The starting design was a nanobody placed against a nucleotide modification associated domain-containing protein from Leminorella grimontii.

Target sequence: MSLASYDQPDLQPFSFPAGWYIRSNRFTTLNPEALGPSDWEKPLFLFEDIAQFEFLTNGDRWTIDVGYYPEDSPEGAFGCYLIKNVDWQEPEDEFRSRSQPEAAKKIQLWIDRISGEK

Starting nanobody: DVQLVESGGGLVQPGGSLRLSCAASGDSISNYDMGWYRQAPGKQRELVATITVEGNIYYADSVKGRFTISRDNAKNTVYLQMNSLRPEDTAVYYCNALLVGFRSNRQSYWGQGTLVTVSS

Modelled complex:
């Protein structure tokens, strides 16, 4: 995050074993579930393209894709997707939550699981 | 939509080389992660190599050091240089284009494949 953005939370501190490539990461500790109505009147940067993390193992390319749907909306939620290779229409797993801690926990579980596959 | 046509497959002896090409039409490959996959009879399709829009390159462990993927956006073409070929490289090789973007925008397209046979 930019130093000029005092009100923006820090990035979520995920644990990445060696071999992970961070294609993009704007997944902060901002928790939509904890926000009040006035917080939604300003830009929160909860976009559909929050983060993509990639790992190659056993001849497969794994992608964790994270967005917020609909963008910057109080009715929205994080959409988290675990993608094998190019099968974006049939994710291996998916998780939807307005809770940043729940989304972060699920994402870290995926990182750990994929990293441990032989 | 993008359409992909592979070429360059054929019969080659072990230790030989082939260069596959994937010509794209209907859209520019500059907006796609490009990749090569292969499928041997009775097996699942597997990743061989991919090159992202950003230029990051991934190889399957089984081909690392022997195969090289490259892209030429100006010619709308992706290549796979295959050196030191082995019988276990025998497969139909498919080109894939994966549109970069959000989850809802990421569509992939496949070519019809080109057969590579490595046999003495």
């Amino acid at each position: 995050m930019s130093l000029a953005s005092y009100d923006q939370p820090d990035l979520q501190p995920f644990s990445f074993p060696a071999g992970w490539y961070i294609r993009s990461n704007r997944f902060t500790t901002l928790n939509p579930e904890a926000l009040g109505p006035s917080d939604w009147e300003k830009p929160l940067f909860l976009f559909e393209d929050i983060a993509q993390f990639e790992f190659l193992t056993n001849g497969d390319r794994w992608t964790i894709d994270v967005g917020y749907y609909p963008e910057d909306s109080p009715e929205g939620a994080f959409g988290c997707y675990l993608i094998k290779n190019v099968d974006w229409q049939e994710p291996e797993d998916e998780f939807r939550s307005r809770s940043q801690p729940e989304a972060a926990k699920k994402i870290q579980l995926w990182i750990d699981r994929i990293s441990g596959e032989k | 939509d993008v359409q992909l046509v592979e070429s360059g497959g054929g019969l080659v002896q072990p230790g030989g080389s082939l260069r596959l090409s994937c010509a794209a039409s209907g859209d520019s490959i500059s907006n796609y992660d490009m990749g090569w996959y292969r499928q041997a009879p009775g097996k699942q399709r597997e990743l061989v190599a991919t090159i992202t829009v950003e230029g990051n390159i991934y190889y399957a462990d089984s081909v690392k050091g022997r195969f090289t993927i490259s892209r030429d956006n100006a010619k709308n073409t992706v290549y796979l240089q295959m050196n030191s070929l082995r019988p276990e490289d025998t497969a139909v090789y498919y080109c894939n284009a994966l549109l970069v973007g959000f989850r809802s925008n990421r569509q992939s397209y496949w070519g019809q494949g080109t057969l590579v046979t490595v046999s003495s």

Residues are numbered sequentially along each chain, with no antibody numbering scheme. Every structure and binding effect described here was computed, and none was measured.

The nanobody lay across a surface formed by strands and adjoining loops. Its CDR1 residue Asp33 made salt bridges with target Arg23 and Arg61. In CDR2, binder Glu54 also paired with Arg23, Asn56 hydrogen-bonded to target Tyr21, and Tyr58 to the target's own Glu54. CDR3 reached from target Glu48 and Asp49 to Tyr81, Trp88 and Pro91, while framework residues Tyr37 and Trp110 rested on target Val86. Each mutant was made from, and compared with, the best design up to that point, called the parent.

## Mutant 1: Ser104→Pro

With Ser104→Pro in CDR3, predicted affinity was maintained relative to the parent. Serine had only grazed target Glu48, and proline grazed Gln89 instead. Nearby, binder Phe102 gained packing against target Ala51, Gln52 and Asp65. Proline restricts the backbone and may have adjusted the loop, but with no net benefit the substitution was set aside.

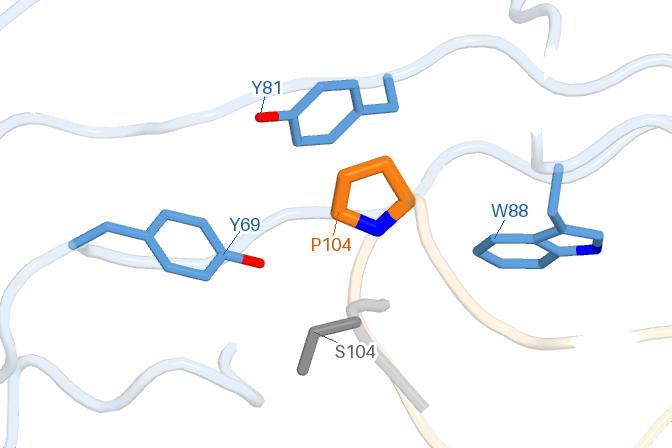
Ser104→Pro near target Tyr69, Tyr81 and Trp88, with the parent laid onto the new pose, the old side chain gray, the new one orange and target residues blue. The close-ups each come from a single predicted structure, whose polar contacts are dashed; some don't hold up in repeat predictions, and the text doesn't count them.

## Mutant 2: Thr52→His, Leu99→Lys, Ser104→Pro

Modelled binding improved with Thr52→His, Leu99→Lys and Ser104→Pro together. In CDR2, threonine had packed only against target Arg23. Histidine, whose ring can both donate and accept hydrogen bonds, kept that contact, reached Tyr21 and bonded to target Glu54 and Arg61. Binder Glu54 gained a hydrogen bond to Tyr21, while Asp33 lost its salt bridge to Arg61.

In CDR3, neither residue at 99 held a steady contact, and Pro104 again brushed Gln89. Histidine was the likeliest contributor, though its effect was not isolated. All three substitutions were carried forward.

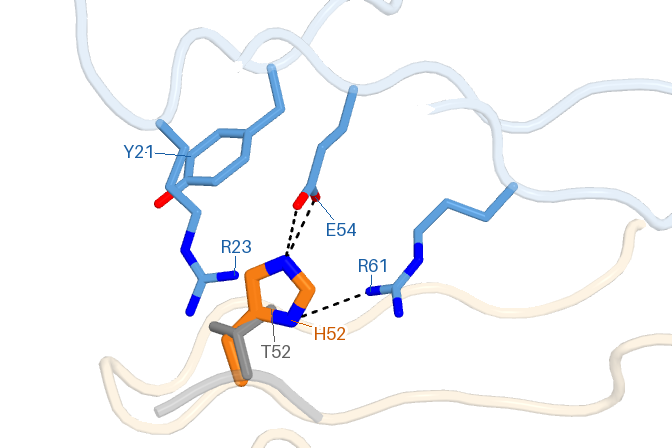
Thr52→His among target Tyr21, Arg23, Glu54 and Arg61.

## Mutant 3: Glu54→Tyr

Binding was computed for binder Glu54→Tyr, which hurt it severely. The glutamate had made a salt bridge with target Arg23 and a hydrogen bond with Tyr21. With tyrosine, the nanobody could not be placed reliably on the target. A bulky neutral ring presumably could not replace the charge pair, and the parent was retained.

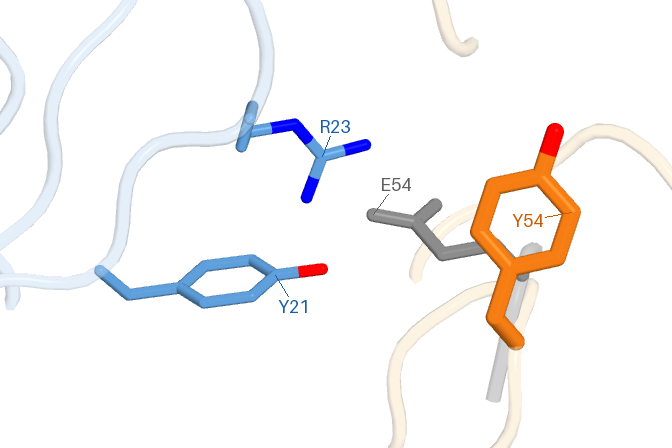
Binder Glu54→Tyr beside target Tyr21 and Arg23.

## Mutant 4: Arg103→Asn

Given Arg103→Asn in CDR3, the nanobody was expected to bind about equally well. Asparagine preserved the backbone hydrogen bond to target Tyr69 and the packing on Tyr81 and Trp88. It gave up arginine's contact with Pro91 and its bond to the Trp88 backbone. The positive charge therefore seemed dispensable, but the parent stayed.

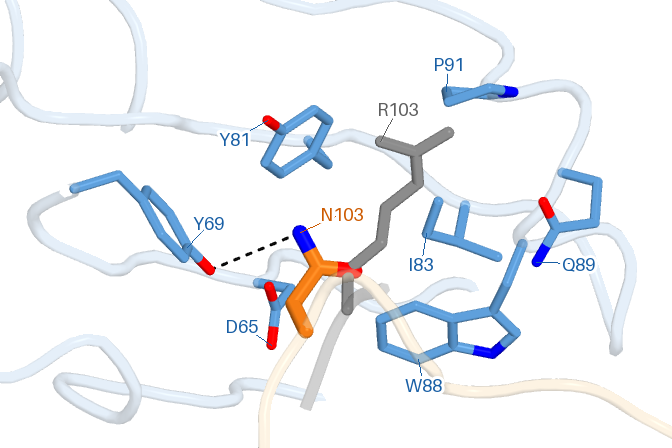
Arg103→Asn with target Tyr69, Tyr81, Trp88 and Pro91.

## Mutant 5: Tyr58→Lys

Predicted affinity decreased after Tyr58→Lys in CDR2. Tyrosine had hydrogen-bonded to target Glu54 and packed against it, Leu56 and Arg61. Lysine lay against Tyr21 and Leu56, and binder Asp33 regained its salt bridge to Arg61. A long, positively charged side chain may have been unwelcome so near that arginine. The substitution was dropped.

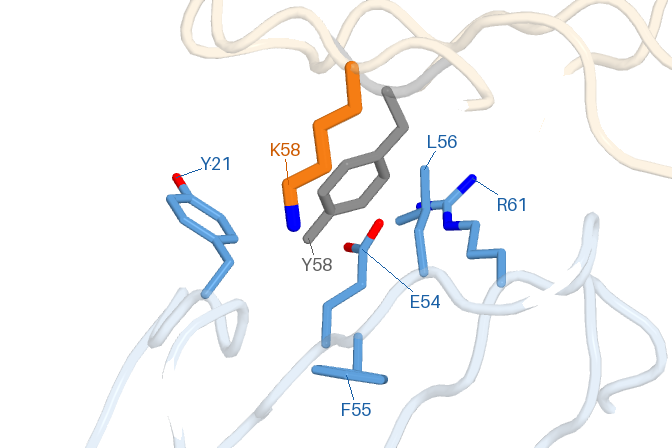
Tyr58→Lys near target Tyr21, Glu54, Leu56 and Arg61.

## Mutant 6: Glu54→Asp, Gly101→Thr, Arg103→Tyr

Computed binding worsened sharply with Glu54→Asp, Gly101→Thr and Arg103→Tyr, and no dependable pose emerged. Aspartate keeps the charge of binder Glu54 but is shorter, so it may have fallen short of target Arg23 and Tyr21. Gly101 had bonded through its backbone to target Gln52, an arrangement that a branched threonine could disturb. Tyrosine replaced the arginine lying on Tyr81, Trp88 and Pro91. These effects could not be separated, and none of the substitutions was kept.

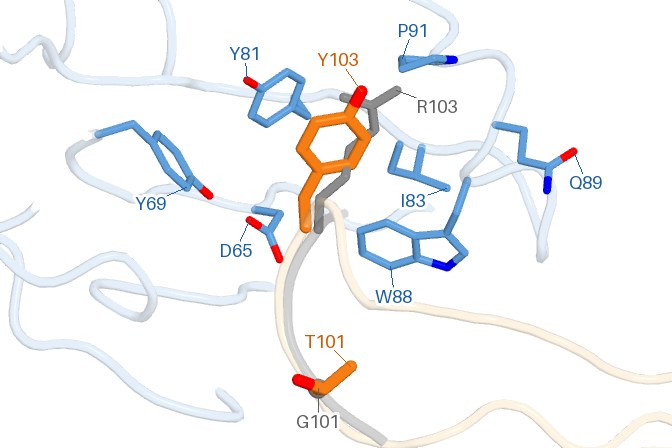
Arg103→Tyr and Gly101→Thr with target Asp65, Tyr69, Tyr81 and Trp88.

## Mutant 7: Ser108→Val

Ser108→Val in CDR3 neither helped nor hurt predicted binding. Valine packed against target Val86 as serine had, while binder Asn96 lost its contact with that residue. A small hydrophobic group evidently fitted here without adding anything, so serine remained.

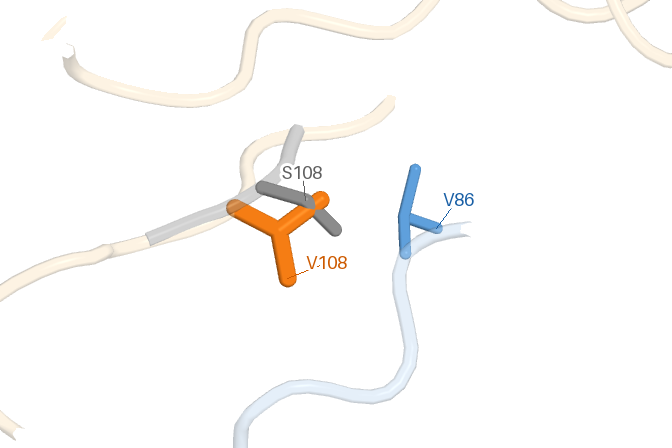
Ser108→Val next to target Val86.

## Mutant 8: Arg103→Phe

Once Arg103→Phe was made, the nanobody was predicted to bind better. Phenylalanine kept the packing on target Tyr81, Trp88 and Pro91, and its backbone bonded to Asp65 as well as Tyr69. Arginine's bond to the Trp88 backbone disappeared. Elsewhere, binder Glu54 gained packing on target Arg23, and His52 lost its bond to Arg61.

Since asparagine had made little difference, removing the charge was probably not the whole explanation. A flat nonpolar ring plausibly suited this patch of aromatic and proline rings better. This mutant became the parent.

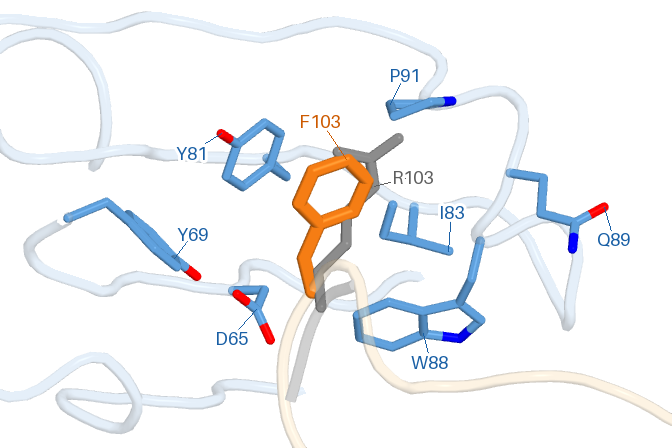
Arg103→Phe with target Asp65, Tyr69, Tyr81, Trp88 and Pro91.

## Mutant 9: Arg106→Gln

Modelled affinity fell following Arg106→Gln in CDR3. Glutamine still packed on target Trp88 and removed a positive charge from the vicinity of Arg23, so the local contacts did not explain the decline. Farther away, binder Tyr58 lost contact with target Glu54, and binder Glu54 stopped packing on Arg23, suggesting a shift in the interface. Arginine was retained.

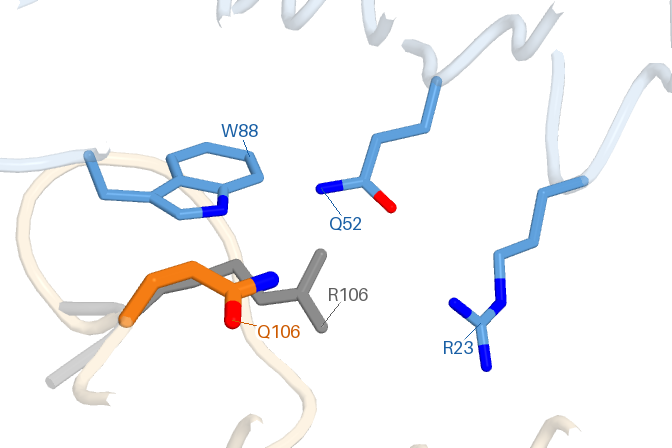
Arg106→Gln near target Arg23, Gln52 and Trp88.

## Mutant 10: His52→Val

Binding was predicted to worsen with His52→Val. Valine still packed on target Arg23, but lost histidine's packing and hydrogen bond with target Glu54. The binder's own Glu54 also lost its bond to Tyr21. Valine is shaped much like the original threonine, which suggested that this position benefited from a longer reach. Histidine stayed.

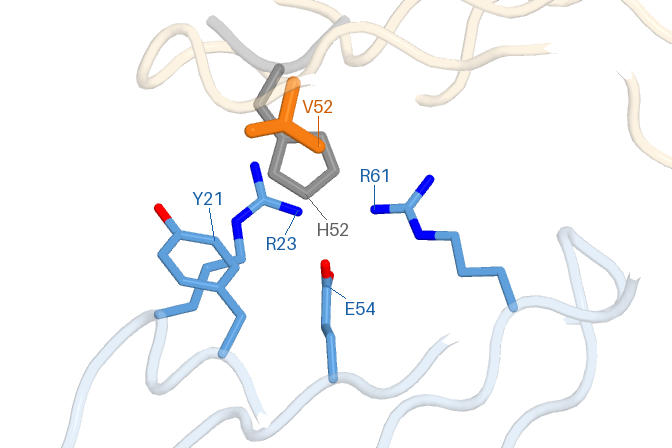
His52→Val among target Tyr21, Arg23, Glu54 and Arg61.

## Mutant 11: His52→Trp, Val53→Tyr, Asn56→Phe

The CDR2 combination of His52→Trp, Val53→Tyr and Asn56→Phe left computed binding about level. Tryptophan lacked histidine's hydrogen bond but spread across target Tyr21, Arg23, Glu54, Leu56 and Arg61. Position 53 still only skimmed Arg23, and Phe56 packed on Tyr21 as asparagine had. Binder Glu54 lost its bond to Tyr21 but kept its salt bridge. Broader packing may have offset the lost hydrogen bonds, and the parent was unchanged.

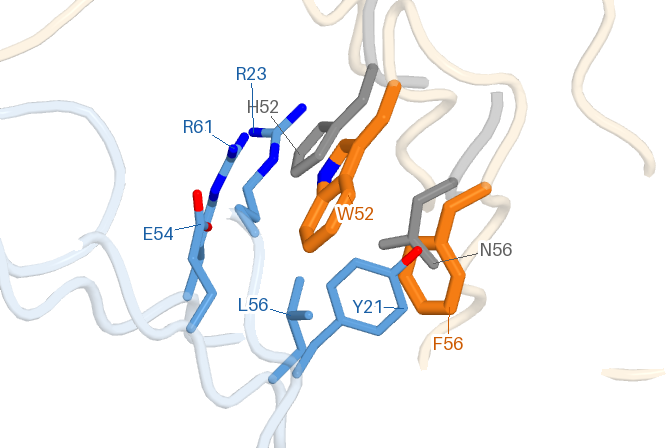
His52→Trp and Asn56→Phe with target Tyr21, Arg23, Glu54, Leu56 and Arg61.

## Mutant 12: Phe102→Val

With Phe102→Val in CDR3, the nanobody was expected to bind about as well as before. Phenylalanine had covered target Asp49, Ala51, Gln52 and Asp65, whereas valine reached only Asp49. Binder Pro104 and Arg106 gained backbone hydrogen bonds to target Gln89. Either these compensated, or the ring had contributed little on such a polar surface. The substitution was not adopted.

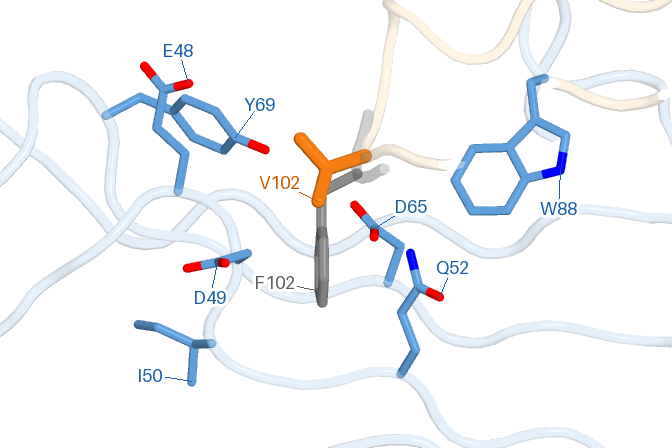
Phe102→Val near target Asp49, Gln52 and Asp65.

## Mutant 13: Ser108→Arg

Predicted affinity dropped steeply after Ser108→Arg. In this parent, serine only lightly touched target Val86, yet arginine left the complex without a trustworthy pose. As valine had been tolerated, the likely problem was a long, charged side chain in a confined spot beside a hydrophobic residue. The mutant was discarded.

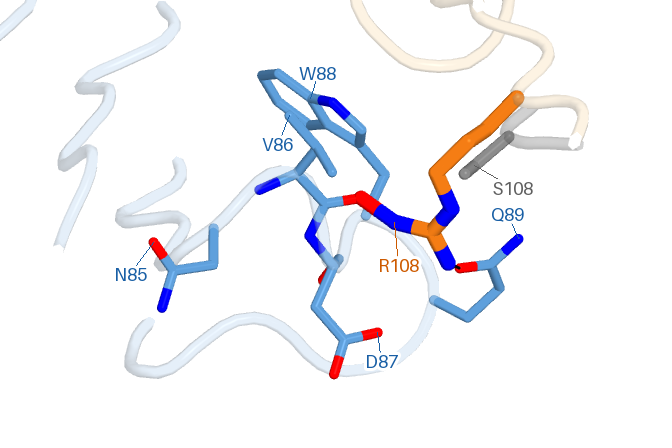
Ser108→Arg beside target Asn85, Val86 and Trp88.

## Mutant 14: Glu54→Trp, Asn56→Val, Phe103→Asp

Modelled binding became far worse with Glu54→Trp, Asn56→Val and Phe103→Asp, and the binder's position was left uncertain. Tryptophan removed the carboxylate that had paired with target Arg23, and valine replaced the asparagine resting on Tyr21. Aspartate put a negative charge where phenylalanine had met Tyr81, Trp88 and Pro91. The first and last both looked costly, though neither was isolated. The parent was kept.

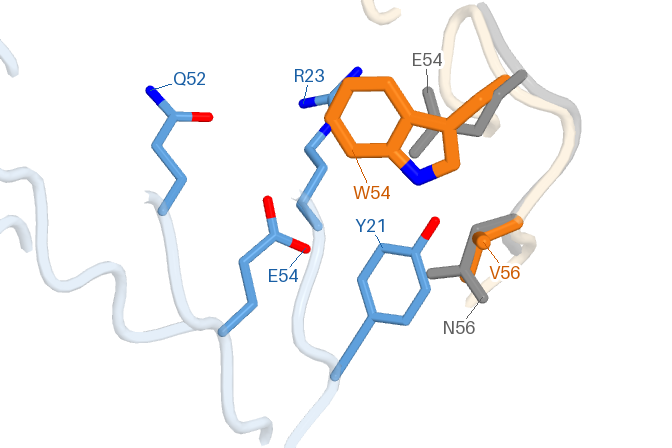
Binder Glu54→Trp and Asn56→Val, laid onto the parent's pose, with target Tyr21, Arg23, Gln52 and Glu54.

## Mutant 15: Glu54→Leu

Binder Glu54→Leu was evaluated alone and greatly hurt predicted binding. Leucine made no lasting contact with the target, forfeiting glutamate's interactions with Arg23 and Tyr21. Binder His52 also lost its packing on target Arg23 and Glu54. Leucine is close to glutamate in size, so the carboxylate itself appeared to anchor CDR2. Glutamate remained in place.

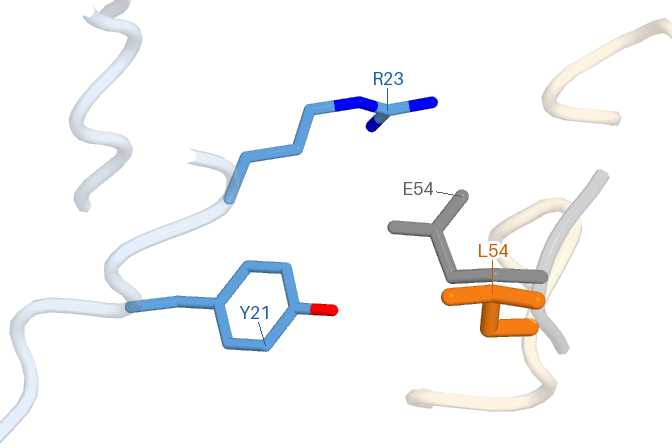
Binder Glu54→Leu beside target Tyr21 and Arg23.

## Mutant 16: Glu54→Ile, Asn56→Asp, Phe102→Val

With Glu54→Ile, Asn56→Asp and Phe102→Val, the nanobody was expected to bind much more weakly, and no convincing pose was found. Val102 alone had been tolerated, which pointed toward CDR2. Isoleucine could not form the salt bridge to target Arg23, and a new acid at 56, beside target Tyr21, apparently did not stand in for it. None was carried forward.

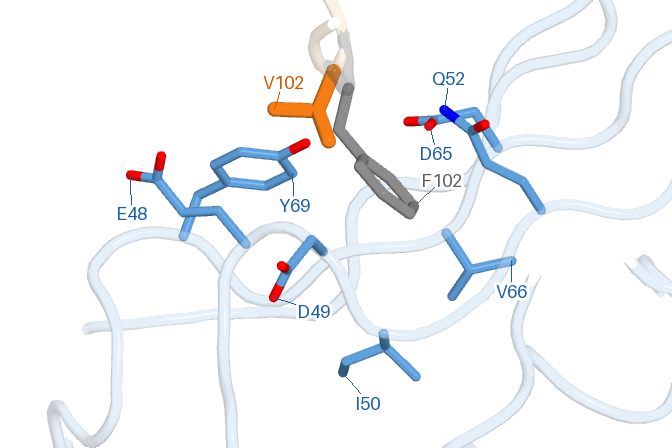
Phe102→Val near target Glu48, Asp49, Gln52 and Asp65.

## Mutant 17: Tyr58→Gly

Computed affinity increased following Tyr58→Gly. Glycine gave up tyrosine's contacts with target Glu54 and Arg61 and scarcely reached Leu56. However, binder Leu47 formed a backbone-to-backbone hydrogen bond with target Gly59, and Thr50 packed on Arg61.

Removing the side chain may have let the neighboring residues settle closer to the target. On that reading, lysine had done poorly because it kept the bulk and added charge, rather than because tyrosine's contacts were needed. This mutant became the parent.

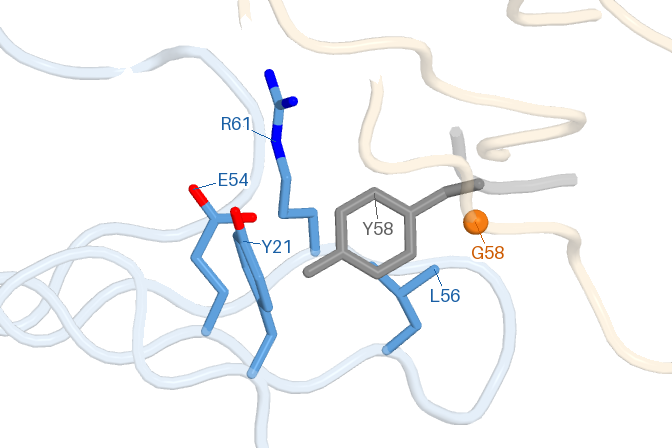
Tyr58→Gly near target Tyr21, Glu54, Leu56 and Arg61.

## Mutant 18: Phe103→Arg, Pro104→Ser, Arg106→Tyr

Predicted binding worsened with Phe103→Arg, Pro104→Ser and Arg106→Tyr in CDR3. Arg103 held on to target Asp65 and Tyr81 but lost Tyr69, Trp88 and Pro91. Ser104 brushed Glu48 instead of Gln89. Tyr106 still packed on Trp88 and added packing and a hydrogen bond at Gln89. The decline agreed with the earlier preference for phenylalanine at 103, although the other substitutions may have contributed. The parent stayed.

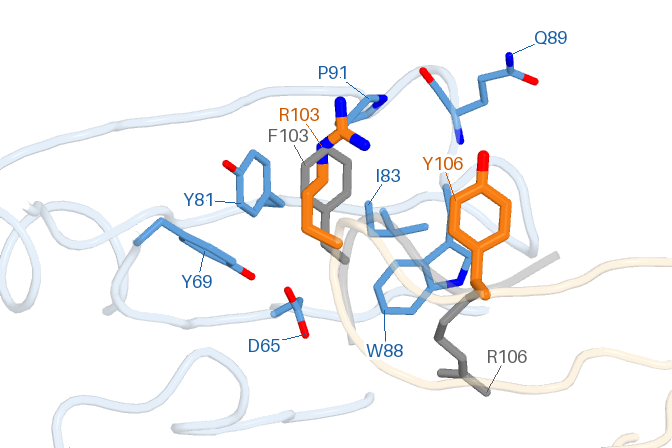
Phe103→Arg and Arg106→Tyr with target Tyr81, Trp88, Gln89 and Pro91.

## Mutant 19: Thr50→Asn, Glu54→Ala, Arg106→Lys

Together, Thr50→Asn, Glu54→Ala and Arg106→Lys badly hurt modelled binding. In CDR2, Asn50 only grazed target Leu56 and Arg61, where threonine had packed on Arg61, and Ala54 lost its hold on Arg23 and Tyr21. Lys106 kept the Trp88 contact and added a backbone bond to Gln89. Losing the glutamate was the probable main cause, given the single substitutions there. The mutant was not kept.

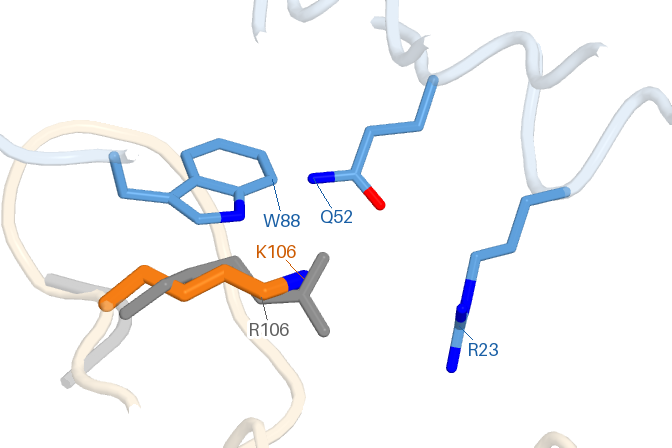
Arg106→Lys near target Arg23, Gln52 and Trp88.

## The resulting design

The best design was mutant 17, carrying Thr52→His, Tyr58→Gly, Leu99→Lys, Arg103→Phe and Ser104→Pro. It was predicted to bind far better than the starting nanobody, with a confidently modelled interface.

Final nanobody: DVQLVESGGGLVQPGGSLRLSCAASGDSISNYDMGWYRQAPGKQRELVATIHVEGNIGYADSVKGRFTISRDNAKNTVYLQMNSLRPEDTAVYYCNALKVGFFPNRQSYWGQGTLVTVSS

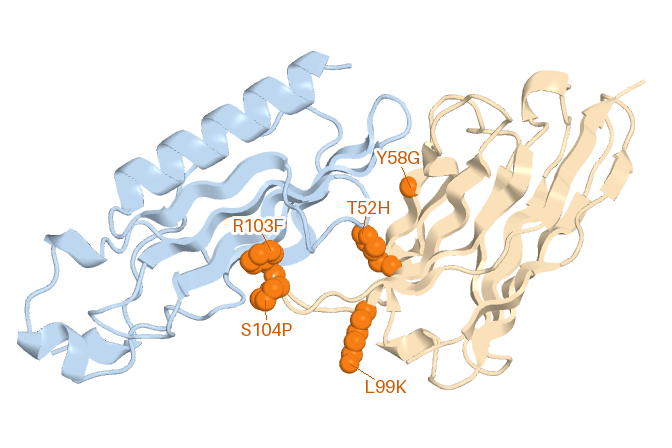
The whole final complex, with the target pale blue, the binder pale orange and side chains that differ from the start as orange spheres.

## What this target wants from a binder

The predictions favored, above all, glutamate at binder position 54, facing target Arg23 and Tyr21. Every mutant lacking it fared far worse, including one with aspartate among other changes. Beside it, they favored histidine at 52, reaching target Glu54, and glycine at 58, which appeared to leave room for binder Leu47 and Thr50.

In CDR3, they favored phenylalanine at 103 against target Tyr81, Trp88 and Pro91, arginine at 106 on Trp88, and a small residue at 108 beside Val86. Positions 102 and 104 tolerated the single substitutions tried, and Lys99 was never tested alone.

The predictions argued against replacing binder Glu54, and against valine at 52, lysine at 58, glutamine at 106 and arginine at 108.